Engineer: What part of the target does the binder cover?

Analyst: A mostly helical patch, rich in nonpolar and aromatic side chains, on a GNAT family N-acetyltransferase from an unclassified Acutalibacter.

Engineer: The target sequence, possibly one domain of the protein, is MELRKITFRNVSEIAALSVREDQQEFVAPNWLSLGEAYVVLSDGAWARAFGLYEGDEPVGFAMFGYGPLPEESEDVQGSYSLWRFMIDQKYQGRGLGKQAMQVCLGYLSTHPFRPAEKVWLSYEPENQAARALYHKFGFRENGRMCGKEIVAERTL

The starting design, a 66-residue minibinder, is SNEAYAELFLELIRLLRNGEIDEDDFVELFAELMRKYRKDDFNNEDDKEYFEDLIRSFVEKRREQQ

The two are predicted to dock like this:
């Protein structure tokens, strides 16, 4: 499992990845996430999007931010976010979500933009599978909400 | 469908790469695509034709300015 940057050569295969239909209410489509990353960078903030790869096979997508982005609370100043995280439906149920989380946290631990003590994310309360994975990797809810989503954080 | 929106997004990427639209055009077209996605529940044929016409108008306007 590795993170690969997105280029003109692979953007189409990354945009084709999708979660199951019953999960789509919890996960933005990758084209939307890529457009948002572009806009964040154009505004002079920091975001990075990656394909998740097993060998040469694209299996998922991950995207990171450094807070606060527009509309984010000042409480996230100086922290990384796991902004987007998905495994394609064809590859779910194989333990790849755990491996993907390991490489994502490994990447953020290098402080790719600026030093940070923590990473945060948010998830819909109904998304129990995501909650279980995040808890397994040390994320804990901090009592805050991002819209309708529960905010969880961990140390880096 | 999400496939139709992904196709339109990828078209914007190609046009930006080829210099047929600039960054400001890309942001404006992406913002419109995002707004339409958030309003529409899956009537993508009419949306696709609308956006293809909109994209064409941006490309033609830029070509005329060159």
């Amino acid at each position: 499992m590795e993170l690969r940057k997105i280029t003109f050569r692979n953007v189409s295969e990354i945009a084709a990845l999708s979660v199951r239909e019953d999960q789509q209410e919890f996960v933005a489509p990758n084209w939307l996430s890529l457009g948002e990353a572009y806009v964040v960078l154009s505004d002079g903030a920091w975001a990075r999007a990656f394909g998740l790869y097993e060998g040469d096979e694209p299996v998922g997508f991950a995207m990171f931010g450094y807070g606060p982005l527009p509309e984010e609370s000042e409480d996230v100043q100086g922290s990384y976010s796991l902004w987007r995280f998905m495994i394609d439906q064809k590859y779910q149920g194989r333990g790849l979500g755990k491996q993907a989380m390991q490489v994502c946290l490994g990447y953020l631990s290098t402080h790719p933009f600026r030093p940070a003590e923590k990473v945060w994310l948010s998830y819909e309360p109904e998304n129990q599978a995501a909650r279980a994975l995040y808890h397994k990797f040390g994320f804990r809810e901090n009592g805050r909400m991002c819209g309708k989503e529960i905010v969880a954080e961990r140390t880096l | 469908s999400n496939e139709a929106y992904a196709e339109l997004f990828l078209e914007l990427i190609r046009l930006l790469r080829n210099g047929e639209i600039d960054e400001d055009d890309f942001v404006e077209l992406f913002a419109e695509l995002m707004r339409k996605y958030r309003k529409d529940d899956f009537n993508n044929e009419d949306d696709k034709e609308y956006f293809e016409d909109l994209i064409r108008s941006f490309v033609e306007k830029r070509r005329e300015q060159q």

How do they meet?

Analyst: The binder's first two helices lie across the target's F8, V11, W31, L32, Y38 and their neighbors. Every structure and binding change here is a computed prediction, unconfirmed by measurement.

Engineer: Take binder substitutions Y to N at position 5, L to A at 10, E to R at 23 and L to G at 33. Y5 and L33 touch target W31, L10 meets V11, S12 and A15, and E23 meets Y38. Is the predicted effect enhancing, neutral or detrimental?

Analyst: Strongly detrimental, so the start remains the working design. No reliable pose emerges. Shrinking three hydrophobic side chains probably strips away packing, though no single substitution can be blamed.

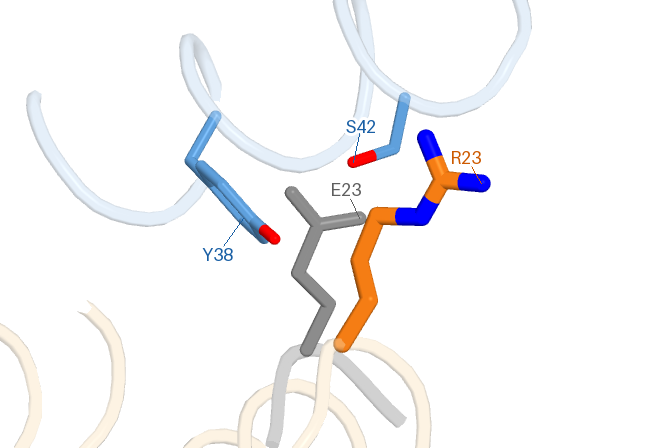
E to R at position 23 near target Y38 and S42, with the old side chain gray, the new one orange and target residues blue. Throughout, dashed lines are the polar contacts of just the one model drawn; some don't hold up in repeat predictions, and the text doesn't count them.

Engineer: Suppose A to R goes in at position 6, where alanine touches target W31. Would that be a predicted upgrade?

Analyst: Yes, and it enters the working design. R6 keeps W31 and also reaches target A15 and A16, suggesting that its long stem covers surface alanine cannot.

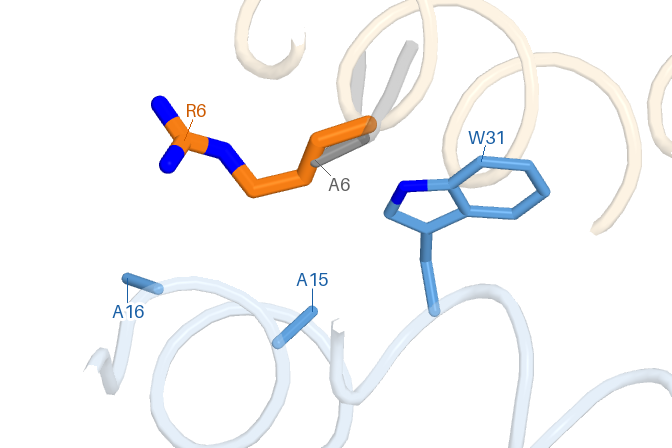
A to R at position 6, with target A15, A16 and W31.

Engineer: Binder L33 rests against target W31. Is modelled binding diminished with L to Q at position 33?

Analyst: Yes, sharply, and the variant is dropped. Q33 still touches W31, while binder F30 loses target E36. A polar amide is probably a poor substitute for leucine against the tryptophan ring.

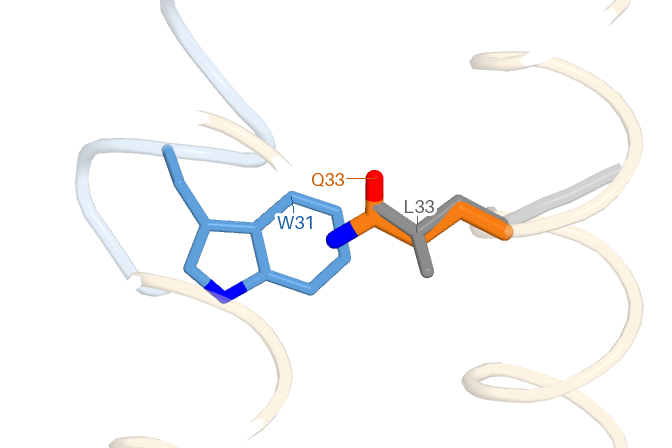
L to Q at position 33, with target W31.

Engineer: How do the predictions classify Y to N at position 5, R to D at 17 and E to R at 23? The old residues touch target W31, F8 and Y38, respectively.

Analyst: Detrimental, so the working design stands. All three keep their partners, leaving the contacts uninformative. The shorter N5 and D17 may cover those aromatic rings less well.

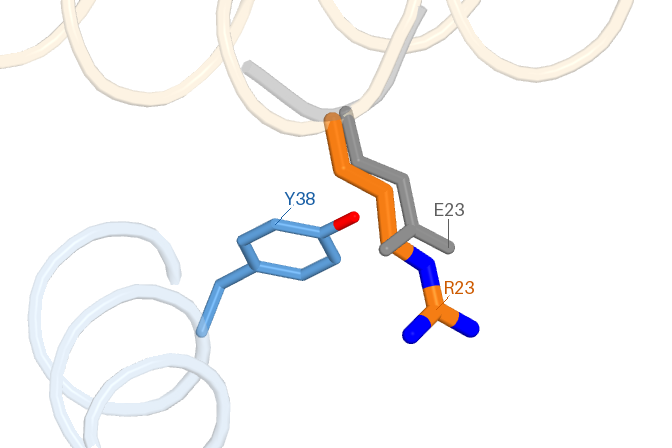
E to R at position 23, with target Y38.

Engineer: Would N to Q at position 2, E to S at 23 and M to K at 34 be an upgrade? N2 grazes target P29 and W31, E23 lies against Y38, and M34 against L32.

Analyst: Yes, a predicted upgrade, and all three carry forward. S23 hydrogen-bonds to target Y38, while K34 keeps L32 and adds a salt bridge to E36. Q2 only brushes target Q24 and P29, and binder V27 gains V39. The new polar pairings plausibly help, but neither is isolated.

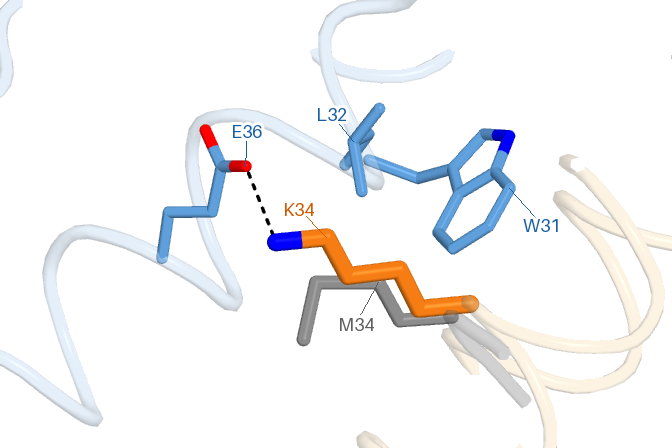
M to K at position 34, with target W31, L32 and E36.

Engineer: Binder R6 now sits on target A15 and A16. Does R to M at position 6 diminish predicted binding?

Analyst: No, it is about the same, and R6 stays. Methionine covers both alanines too, which suggests that reach matters more than charge here.

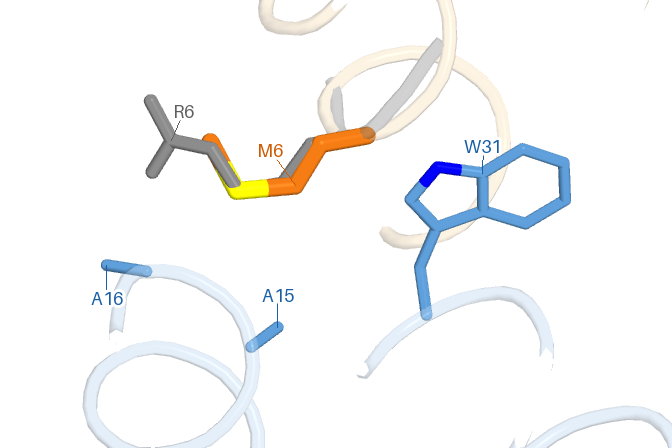
R to M at position 6, with target A15, A16 and W31.

Engineer: Classify A to L at position 4, R to K at 17 and E to A at 64. Only R17 has a steady target partner, F8.

Analyst: Neutral in the predictions, so none is adopted. K17 still meets F8, presumably offering a similar stem, and the other two stay clear of the target.

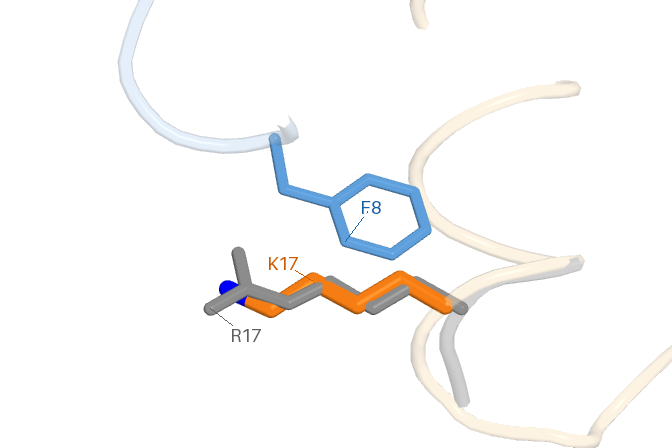
R to K at position 17, with target F8.

Engineer: Suppose we combine R to N at position 6, F to W at 9, R to F at 17 and L to I at 33. R6 covers target A15 and A16, F9 meets W31, L34 and G35, R17 meets F8, and L33 meets W31. An upgrade?

Analyst: No, a large predicted downgrade, and it is discarded. N6 only skims the target. W9 trades G35 for V11 and hydrogen-bonds to W31's backbone, while binder L10 loses V11. F17 and I33 keep their partners, and binder Q2 settles onto target P29. Lost reach at 6 or crowding at 9 could be responsible.

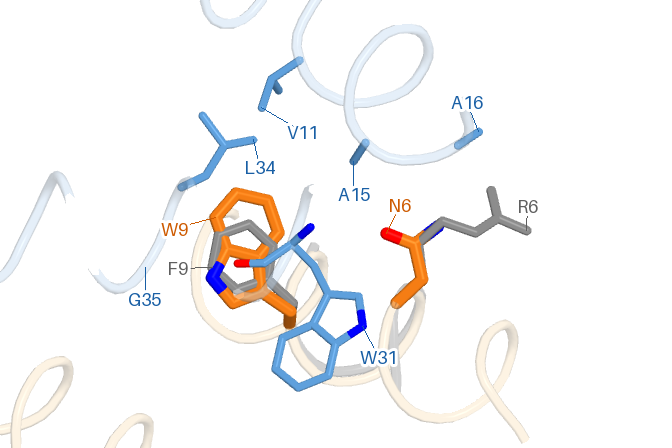
F to W at position 9 and R to N at 6, with target V11, A15, A16, W31, L34 and G35.

Engineer: Is binding diminished by Y to R at position 5, R to S at 6, L to V at 10 and F to L at 30? On the target, Y5 touches W31, R6 both alanines, and L10 V11 and S12, while F30 spans W31, L32, G35, E36 and V39.

Analyst: Yes, greatly, by prediction, so we keep the working design. L30 retains only G35, and V10 only S12. R5 still meets W31, and S6 touches A15 and hydrogen-bonds to its backbone. Binder Q2 gains P29, but F9 loses G35, V27 loses V39, and S23's hydrogen bond goes. Smaller side chains probably leave the interface underfilled.

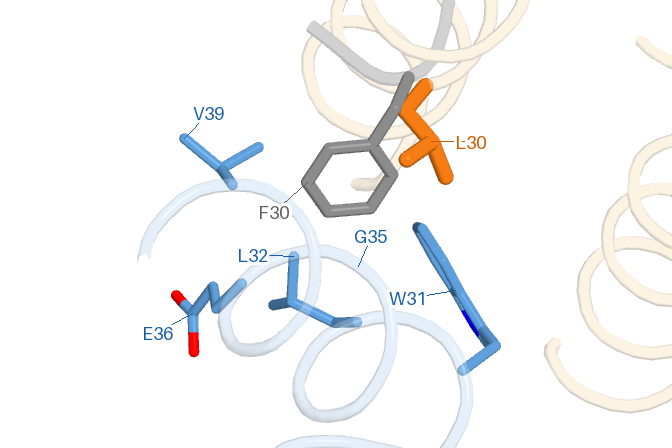
F to L at position 30, with target W31, L32, G35, E36 and V39.

Engineer: Classify F to L at position 9 alone, where the ring touches target W31, L34 and G35.

Analyst: Strongly detrimental in the model, so F9 stays. Leucine reaches only W31, and binder V27 loses target Y38, although R6 regains W31. Glycine has no side chain, so G35 likely leaves room that a flat ring fills better.

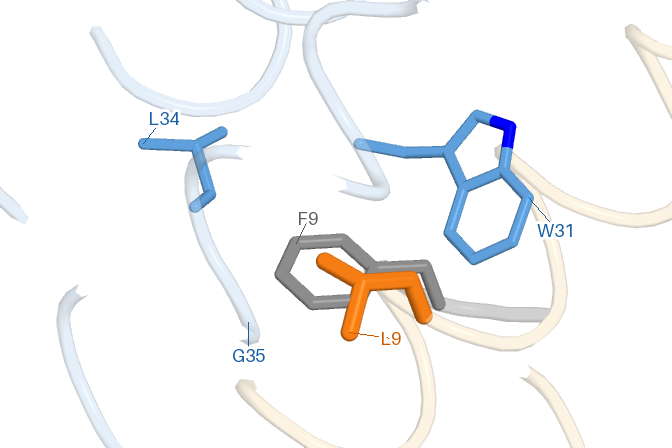
F to L at position 9, with target W31, L34 and G35.

Engineer: Would R to K at position 17, A to L at 31, Y to E at 50 and R to Y at 62 be an upgrade? R17 touches target F8, and the others have no steady target contact.

Analyst: Yes, a predicted upgrade, and all four join the working design. K17 keeps F8, binder L31 just brushes target V39, and E50 and Y62, on the third helix, stay off the target. These contacts do not explain the gain, and K17 already appeared in a neutral variant.

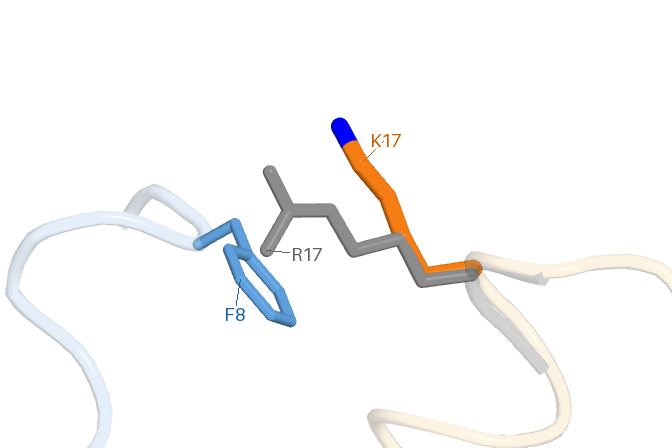
R to K at position 17, with target F8.

Engineer: Binder D53, on the third helix, has no steady target partner. Is predicted binding diminished by D to R at position 53?

Analyst: No, it is essentially unchanged, and D53 is retained. Arginine finds no partner either, so the charge reversal is probably too remote to matter.

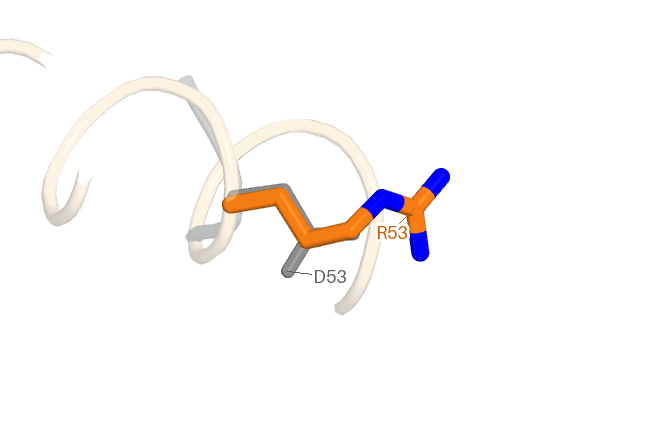
D to R at position 53, with no target residue close enough to draw.

Engineer: Classify F to Y at position 9, F to L at 26, K to A at 34 and Y to S at 37. F9 meets target W31, L34 and G35, F26 meets Y38, K34 pairs with E36 and touches L32, and Y37 covers P29, W31 and L32.

Analyst: Strongly detrimental by prediction, and it is set aside. The binder cannot be placed with confidence. Removing two rings and a salt bridge may cost too much, and the added hydroxyl at 9 may fit poorly.

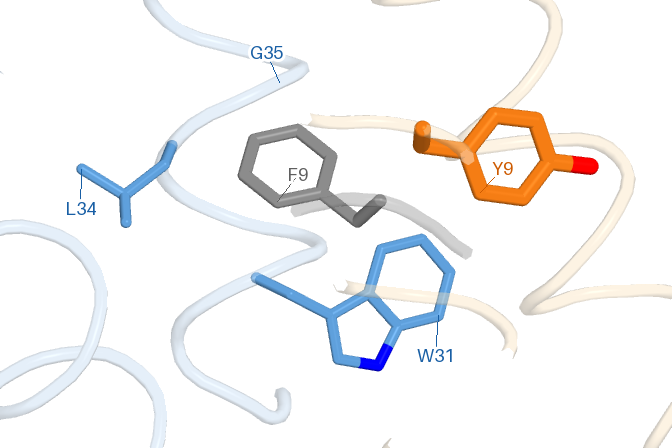
F to Y at position 9, laid onto the earlier design's pose, with target W31, L34 and G35.

Engineer: Suppose we use V to Y at position 27, F to R at 30 and L to F at 33. V27 touches target Y38 and V39, F30 spans W31, L32, G35, E36 and V39, and L33 touches W31. An upgrade?

Analyst: No, a steep predicted downgrade, leaving the working design unchanged. There is no dependable pose. Burying a charge at 30 and adding bulk on either side could each disrupt the fit.

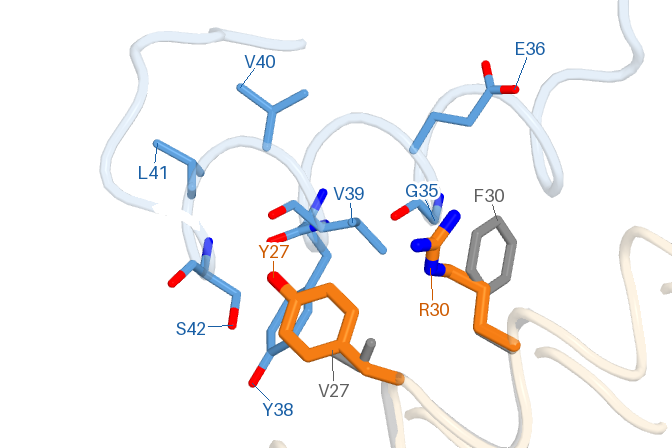
F to R at position 30 and V to Y at 27, laid onto the earlier design's pose, with target G35, E36, Y38 and V39 among the residues drawn.

Engineer: Binder R38 forms a salt bridge with target E36. Is modelled binding diminished by R to A at position 38?

Analyst: No, it is about level, and R38 stays. The bridge disappears at little apparent cost, perhaps because binder K34 also pairs with E36.

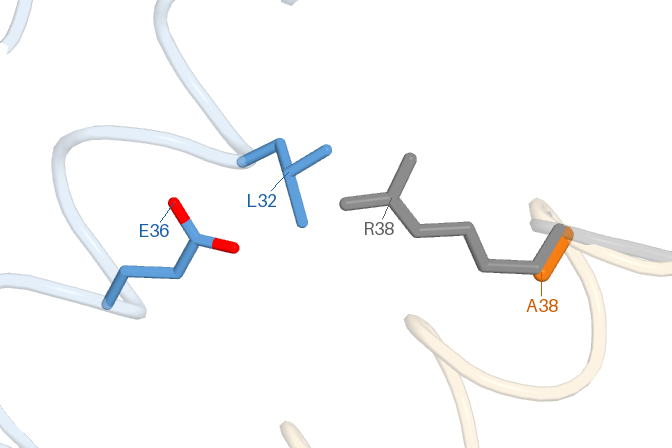
R to A at position 38, with target L32 and E36.

Engineer: Classify F to Y at position 9, R to K at 14, F to L at 30 and Y to T at 37. Both phenylalanines contact target W31 and G35, among others, Y37 covers P29, W31 and L32, and R14 has no steady partner.

Analyst: Strongly detrimental in the predictions, and not carried forward. No convincing pose results. Altering three aromatics around target W31 probably undermines the central packing, though their effects cannot be separated.

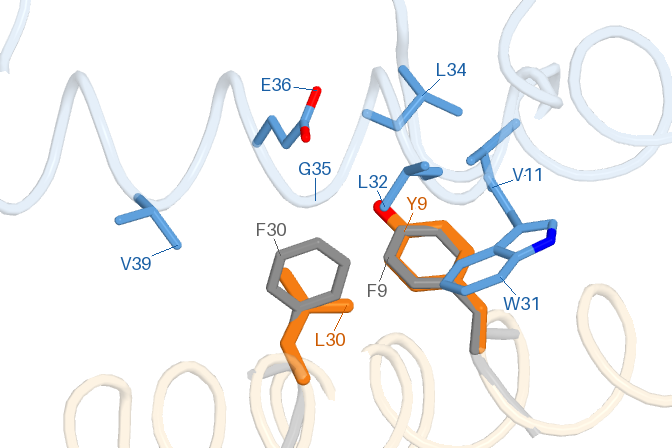
F to Y at position 9 and F to L at 30, laid onto the earlier design's pose, with target W31, L32, L34 and G35 among the residues drawn.

Engineer: Which design is best overall?

Analyst: The one carrying Q2, R6, K17, S23, L31, K34, E50 and Y62. It has a confident modelled interface and is predicted to bind far better than the start.

Its sequence is SQEAYRELFLELIRLLKNGEIDSDDFVELFLELKRKYRKDDFNNEDDKEEFEDLIRSFVEKYREQQ

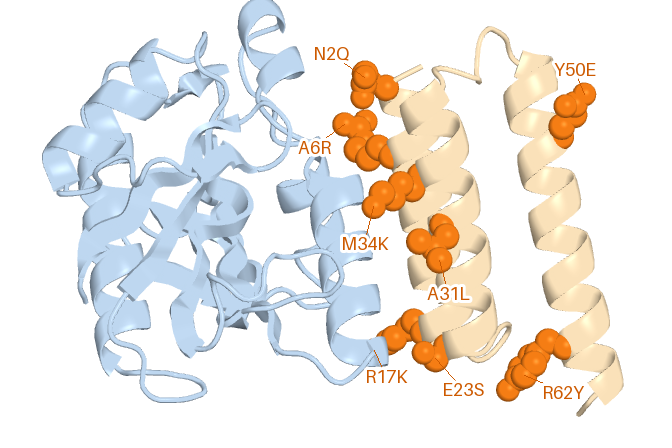
The whole final complex, with the target pale blue, the binder pale orange and side chains that differ from the start as orange spheres.

Engineer: What does this target want from a binder?

Analyst: The predictions favor a hydrophobic cluster around target W31 and G35, built from binder Y5, F9, F30, L33 and Y37. Single substitutions support phenylalanine at 9 and leucine at 33, while evidence for the others comes from combined changes. Position 6 favors a long side chain, arginine or methionine, reaching target A15 and A16.

Around that center, binder L10 covers target V11 and S12, I13 and K17 cover F8, and L16, F26 and V27 meet Y38. The favored design also has serine at 23 to hydrogen-bond with Y38, and lysine at 34 to pair with E36. The salt bridge from binder R38 appears dispensable with K34 present. The predictions argue against shrinking the central rings or putting polar side chains in place of the hydrophobic ones against target W31.